The target was the putative prophage protein Ps3 from Oscillatoriales.

Target sequence: MKSALDVARYFLCRVDREAGDTISGLKLQKLVYYAQAWSLVFRSQPLFDRDIEAWVSGPIVRDVWDQYKAYKYSDIPAPDNFEEEFDEDEIEVLEEVWNAYGELSAKHLAELTQSETPWLNARQGLEPAETSTKIISREDMKSCYAPLVEA

Starting nanobody (VHH) sequence: EVQVVESGGGLVQPGGSLRLSCAASGFTSGFLFVNMGWYRQAPGNQHERVAIIAKFKKTKYPDSVKGRFTISRDNAKNTGYLQMNSLKSEDTAVYYCATYLLNIFLQVYEYWGQGTQVTVSS

The two are predicted to dock like this:
């Protein structure tokens, strides 16, 4: 079991800085969210053992927020000494998520998550701009993103 | 564009074995590669699914091949395999590989190969 920060650091290192690409905290959070969601679907196991909260801006992992909030909307640099080794199956999930979502803007990713049932269900009964820390259900993530394994 | 190419078919005697390969290529960003399956069609019959494997190796087989056929995949090479053992004349068919992708809107796309002939002659 890895930490949410390990997952975040994987994506920070994955950004092609030589090409001039950058990553904001908002985008990082959505990639971490999708990594967890697709791990639950593909592996039937979480990547990390932390809840995901249904904030106005979409799903947020508190540990990742606390670590990187000082950057606001600026680029978050790659960590200098990231040595965590993910196993082969974990890397497969992380790379699938990167290939599917990594080229989308933070705004587009936020909008995707805000249109999907896991976030919507956790926000049920709330005003659109109402702050909330309600937990996004892992069962809702599995059912929303479930692959057609039987098909 | 996504391409799927089967290989490894041929003529084999009853009780023999064959290993089919399925090479998938041409994936672009914006898709998740989720399932790979093997199907067969004998003359006059509908397609029959003989194996399916999820990305993380959960498998399913119909009773007709269970215990004799084994599906596997190498995700790094985007390649799948069907090991067919204890072959019987009723296994004679064209075997097709199918790959299943999801886009970010969770719409399913299916990509099929051209098929490879397996003939089990007594």

All structures were generated computationally, and the effects on binding were predicted from them rather than measured.

The first variant combined V34->W in the binder's CDR1 with L106->A in CDR3. V34 had rested against target F42, and L106 against target Y145. On this prediction, the pair would make binding weaker than in the starting design. The variant could not be placed on the target with confidence. Tryptophan may have crowded its site, or alanine may have been too short to reach the tyrosine.

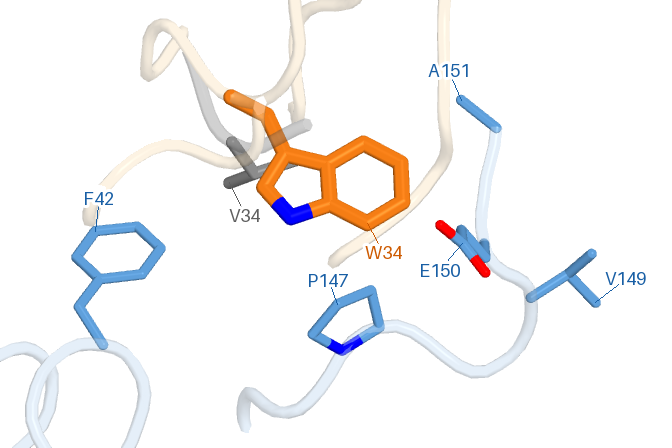
V34->W near target F42, P147 and V149, with the old side chain in gray, the new one in orange and target residues in blue. Dashes in these pictures mark polar contacts in a single prediction; a bond that most other predictions lack is treated as absent in the text.

Next came I52->F and K60->Y in CDR2, with Y100->L in CDR3. I52 had grazed target E150 and A151, K60 had no lasting contact, and Y100 lay against target A151. This variant looked like a far worse predicted binder than the starting design. No reliable bound structure emerged, and the sparse original contacts did not explain so large a loss.

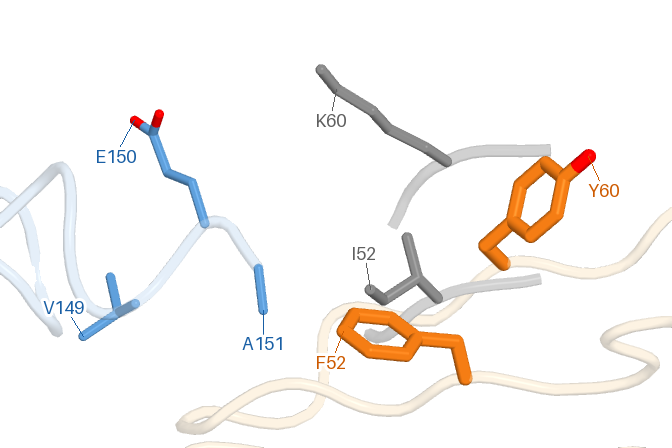
I52->F and K60->Y, shown with target V149, E150 and A151.

L32->D, A54->E and L106->F were tried together. L32 in CDR1 had sat among target W38, F42, E96 and A100, A54 in CDR2 had no steady partner, and L106 touched target Y145. The modelled interface bound far worse than the starting one, and its geometry was uncertain. A charged aspartate among aromatic rings and beside a glutamate was a plausible cause, though it was not tested alone.

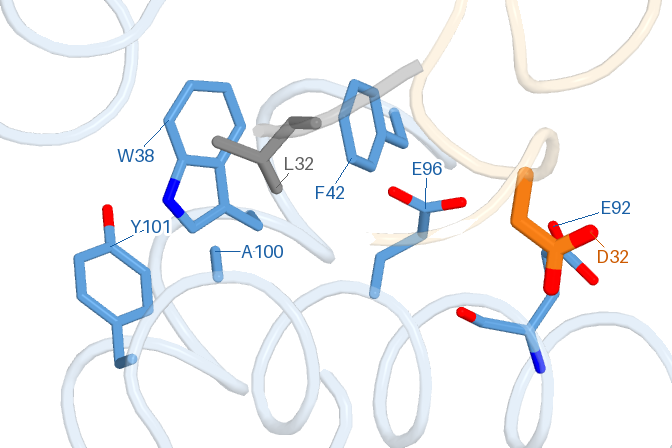
L32->D among target W38, F42, E96 and A100, with the variant overlaid on the earlier design's pose.

Another variant paired V34->W with K60->N. Of the old residues, only V34 had a steady contact, with target F42. The mutations seemed to diminish predicted affinity relative to the starting design, and gave no dependable placement. Both variants containing W34 lost ground, suggesting limited room for a large ring there.

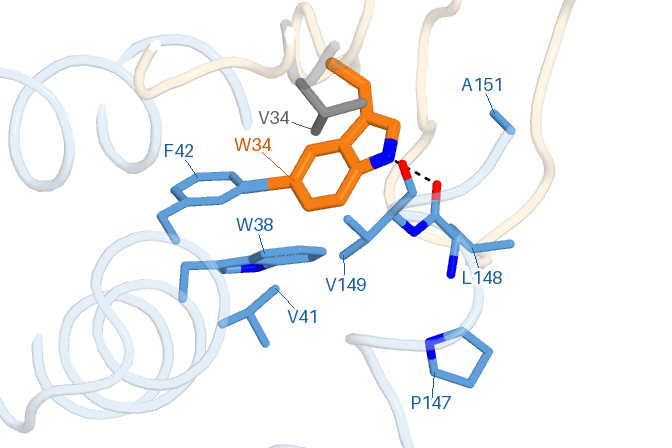
V34->W, shown with target W38, V41, F42 and V149.

L32->F was combined with Y100->E and I104->L. L32 had occupied the site at target W38 and F42, Y100 touched target A151, and I104 in CDR3 lay against target A100, Y101, L104 and L112. On this prediction, the mutations would weaken binding, so the starting design stayed in place. The new contacts could not be established. Changed shape at either hydrophobic position, or the added charge, could have been responsible.

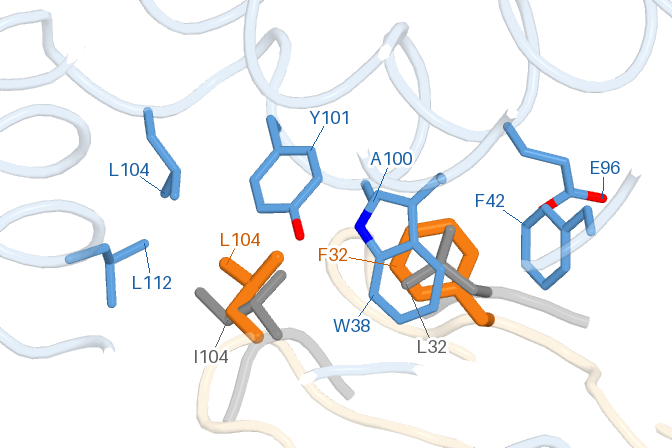
L32->F and I104->L, shown with target W38, F42, Y101 and L112.

L32->I and the CDR3 mutation L102->V replaced leucines that had both touched target W38, with L32 also meeting target F42, E96 and A100. The variant looked like a far better predicted binder than the starting design and became the best design so far. I32 kept target W38, F42 and A100 and exchanged E96 for Y101, while V102 settled against target L148. Binder V34 lost contact with target F42, and framework residue N75 with target E92. The beta-branched side chains may have fitted this hydrophobic surface better, but their contributions could not be separated.

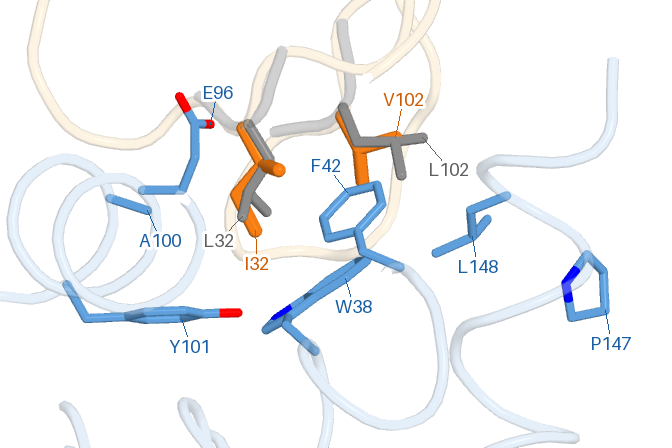
L32->I and L102->V, shown with target W38, F42, Y101 and L148.

On that background came F31->Y, I32->L and K55->W. F31 in CDR1 had brushed target E96 and A100, and I32 sat at target W38 and F42. K55 in CDR2 lay against target F42 and formed salt bridges with target E92 and E96. The modelled interface bound worse than that of the best design so far. Y31 remained peripheral and L32 regained target E96, while W55 touched the glutamates without pairing with their charges. Binder F56 also lost target E92, and I104 lost target A100. Removing the positive charge was the likeliest cost.

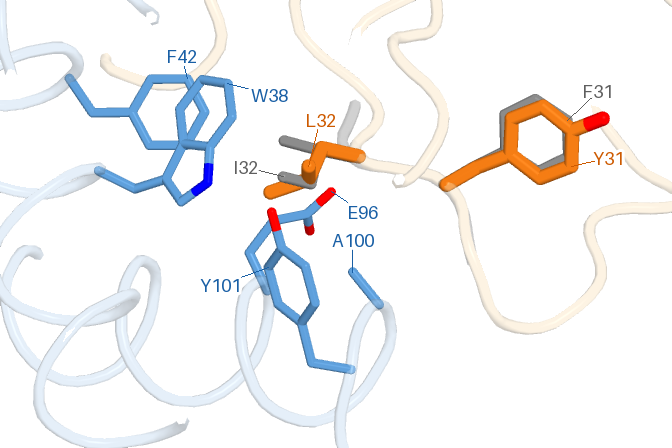
I32->L and F31->Y beside target W38, F42, E96, A100 and Y101.

S29->D and F33->L in CDR1 were tried with L106->G. S29 had hydrogen-bonded to target E103 and the F33 backbone to target E96, while L106 now touched target E116, Y145 and L148. The mutations seemed to diminish predicted affinity sharply and were dropped. No trustworthy complex was obtained. Aspartate may have been repelled by target E103, and glycine would have left no side chain to cover the patch at target Y145.

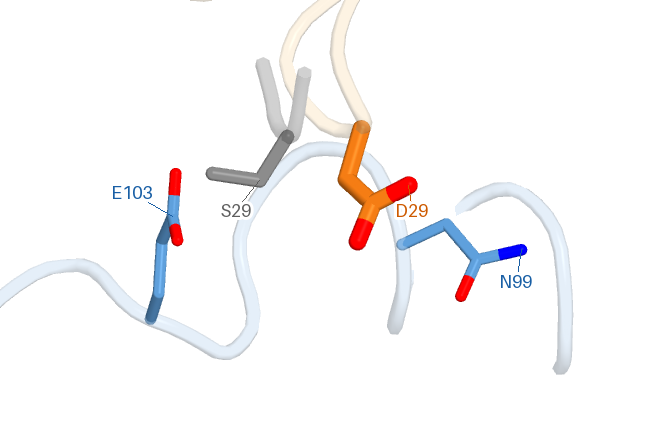
S29->D beside target N99 and E103.

F31->L and L106->I kept both positions hydrophobic. F31 had only skimmed target E96 and A100, whereas L106 rested on target E116, Y145 and L148. On this prediction, the pair would make binding far weaker than in the best design so far. L31 stayed marginal, and I106 traded target E116 for W38. Binder I32 lost target Y101, and I104 lost target L104, so the altered branching at 106 may have disturbed nearby packing, although an effect of L31 could not be excluded.

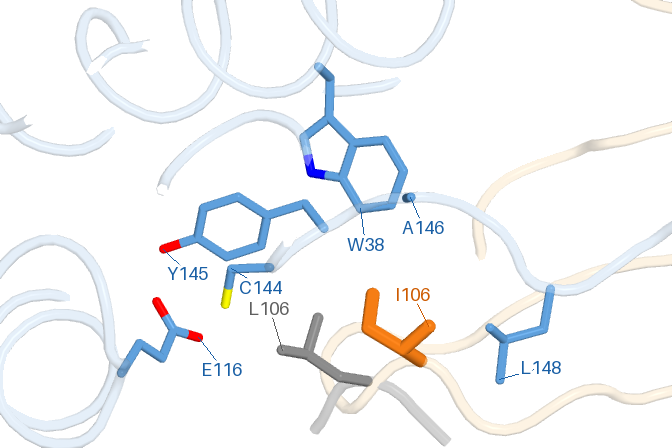
L106->I among target W38, E116, Y145 and L148.

The next variant carried I32->L, F33->R and I104->V. I32 had touched target W38, F42, A100 and Y101, F33 offered a backbone hydrogen bond to target E96, and I104 met target A100, Y101, L104 and L112. It looked like a better predicted binder than the best design so far, and all three mutations were carried forward. R33 kept the backbone bond and added packing and a salt bridge with target E96. V104 retained its partners, and L32 exchanged target Y101 for E96.

Elsewhere, the binder's F31 backbone bonded to target N99 and V34 regained target F42, while G30 lost a backbone bond to target A100. Matching the acidic helix with a positive charge probably helped, though R33 was not introduced alone.

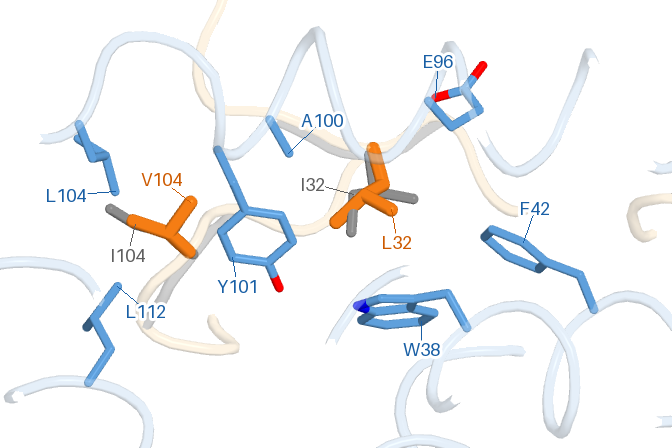
I104->V and I32->L, shown with target W38, F42, A100, Y101 and L112.

F31->R, R33->S and K57->G followed. The F31 backbone had bonded to target N99, R33 paired with target E96, and K57 in CDR2 had no persistent contact. The modelled interface bound far worse, and the variant was set aside. The binder shifted on the target, R31 only grazed target E96 and A100, S33 kept just the backbone bond, and L106 lost target E116. Losing the salt bridge and the bond at position 31 may have loosened CDR1.

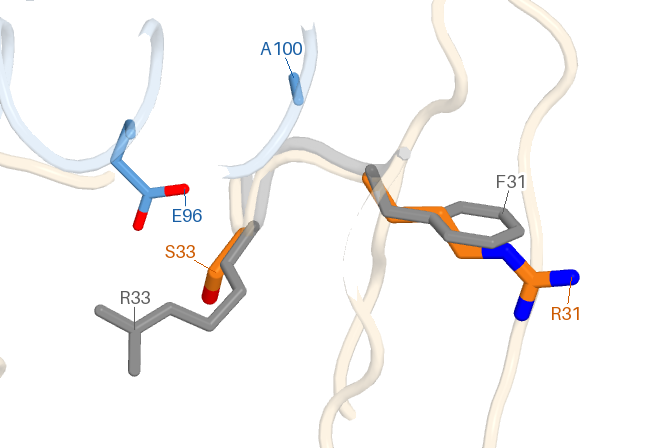
R33->S and F31->R beside target E96 and A100.

K57->G was also paired with F105->Y in CDR3. K57 had no regular partner, and F105 leaned on target L112. The pair seemed to enhance predicted affinity, making this the best design so far. Y105 preserved the packing and added a hydrogen bond to target H108, while G57 made no steady contact. The added hydroxyl offered the simplest explanation, although glycine could have helped indirectly through the shape of CDR2.

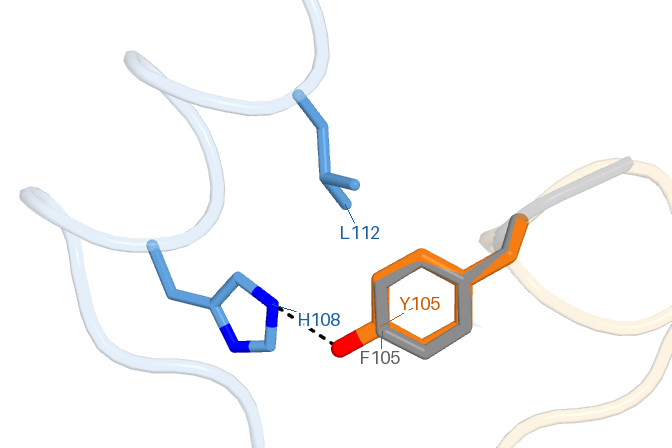
F105->Y beside target H108 and L112.

L32->Y and N35->K were then made in CDR1. L32 had nestled among target W38, F42, E96 and A100, and N35 touched target V149. On this prediction, the mutations would make binding far weaker, and neither was kept. Y32 hydrogen-bonded to target W38 and reached Y101 but left F42, while K35 bonded to the backbone of target E150. Binder T28 lost a backbone bond to target N99, and R33 lost a salt bridge it had by then formed with target E92. The new hydrogen bonds apparently did not repay the disruption to the loop.

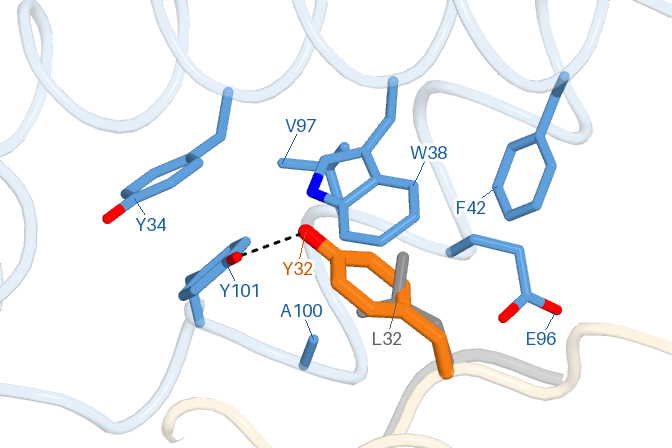
L32->Y among target W38, F42, E96, A100 and Y101.

K55->S and K60->V replaced lysines in CDR2. K55 had lain on target F42 and bridged to target E92 and E96, whereas K60 only brushed target A151. The variant looked like a far worse predicted binder than the best design so far. S55 scarcely reached target E92, and V60 had no stable contact. Binder G30 and N75 gained hydrogen bonds to target A100 and E92, respectively, but T28 lost its bond to target N99, R33 its bridge to target E92, and I52 its packing against target A151. As with W55, the missing charge at position 55 probably mattered.

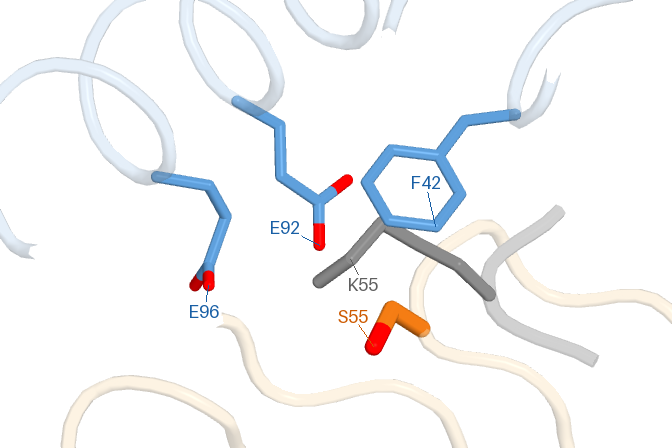
K55->S, shown with target F42, E92 and E96.

G30->V, V34->I and F56->W each added bulk. G30 had bonded backbone to backbone with target N99, V34 touched target F42 and V149, and F56 in CDR2 lay across target F42, R43, D89, E92 and V93. The modelled interface bound far worse than that of the best design so far. W56 kept the same partners, I34 retained only target F42, and binder N75 gained a hydrogen bond to target E92. Binder positions 28, 30 and 31 all lost their bonds to target N99, and R33 its bridge to target E92. Glycine may have allowed a close backbone approach that valine could not.

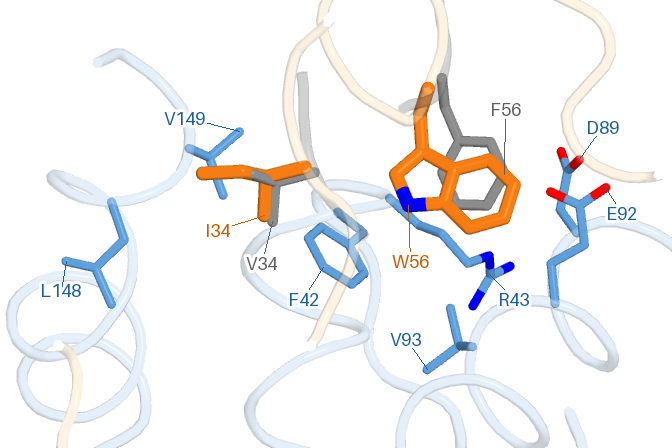
F56->W and V34->I, shown with target F42, R43, E92, V93 and V149.

L32->W was combined with V102->L, which restored the original CDR3 leucine. L32 had filled the site at target W38 and F42, and V102 touched target L148. The mutations seemed to diminish predicted affinity greatly and were not retained. The bound arrangement was uncertain. Tryptophan was plausibly too large, and the reversion may have added to the cost.

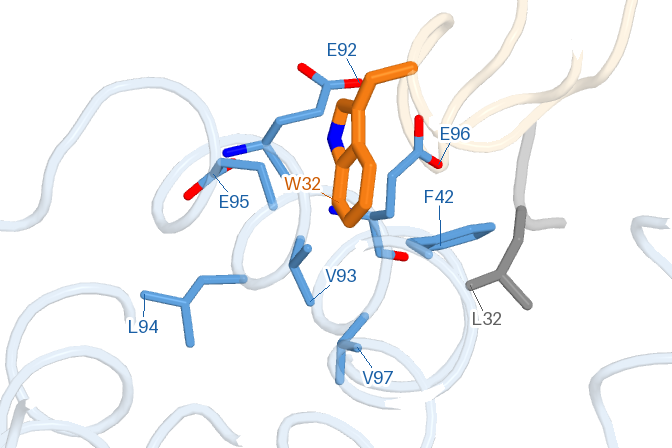
L32->W near target F42, E92, V93 and E96, with the variant overlaid on the earlier design's pose.

L32->F was paired with V108->Y in CDR3. L32 had contacted target W38, F42, E96 and A100, and V108 rested on target L148. On this prediction, the pair would make binding far weaker than in the best design so far. No contacts could be assigned reliably. Every variant with an aromatic residue at 32 fared worse, suggesting a size or shape limit, although each carried other mutations.

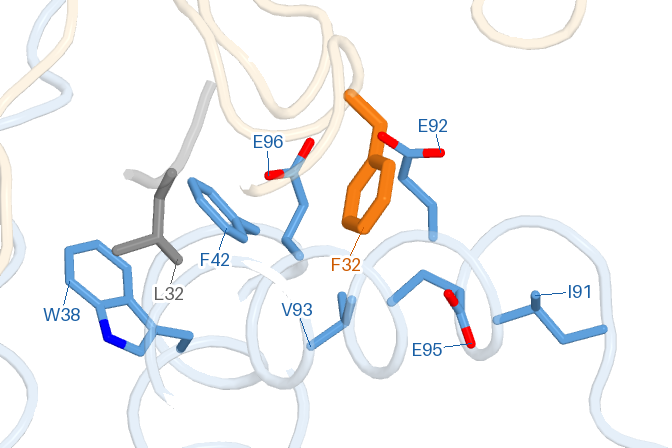
L32->F near target W38, F42, E92 and E96, with the variant overlaid on the earlier design's pose.

The best design overall was the variant that added K57->G and F105->Y, and it was predicted to bind far better than the starting design, with a confidently modelled interface. It also carried F33->R, L102->V and I104->V, while position 32 had returned to leucine.

Final nanobody sequence: EVQVVESGGGLVQPGGSLRLSCAASGFTSGFLRVNMGWYRQAPGNQHERVAIIAKFGKTKYPDSVKGRFTISRDNAKNTGYLQMNSLKSEDTAVYYCATYLVNVYLQVYEYWGQGTQVTVSS

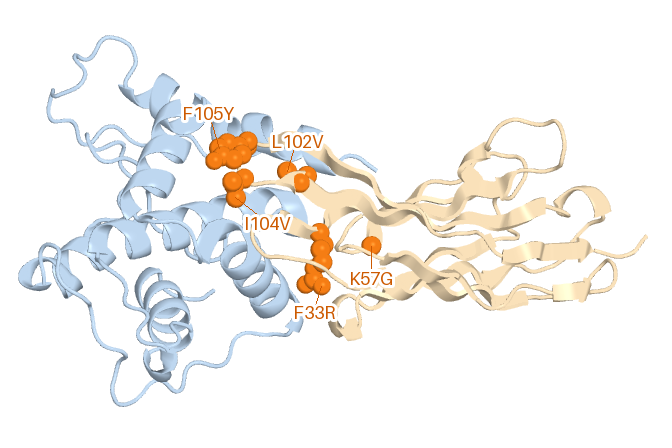
The final complex, with the target in pale blue, the binder in pale orange and side chains that differ from the start as orange spheres.

Taken together, the predictions favored compact hydrophobic side chains alongside positive charge. On the binder, that meant leucine or isoleucine at 32 against target W38 and F42, valines at 34, 102 and 104, and L106 and V108 on the patch around target L148. R33 and K55 supplied long, positive side chains for target E92 and E96. Aromatic rings suited position 56, across target F42 and V93, and position 105, where tyrosine reached target H108. G30 and its neighbors held the CDR1 backbone against target N99, with the small, polar S29 bonding to target E103.

The predictions disfavored variants with aromatic residues at 32, acids at 29 or 32, added bulk at 30 or 34, replacements for L106, or loss of the charge at 33 or 55. Because mutations always came in combination, each of these preferences remained an inference.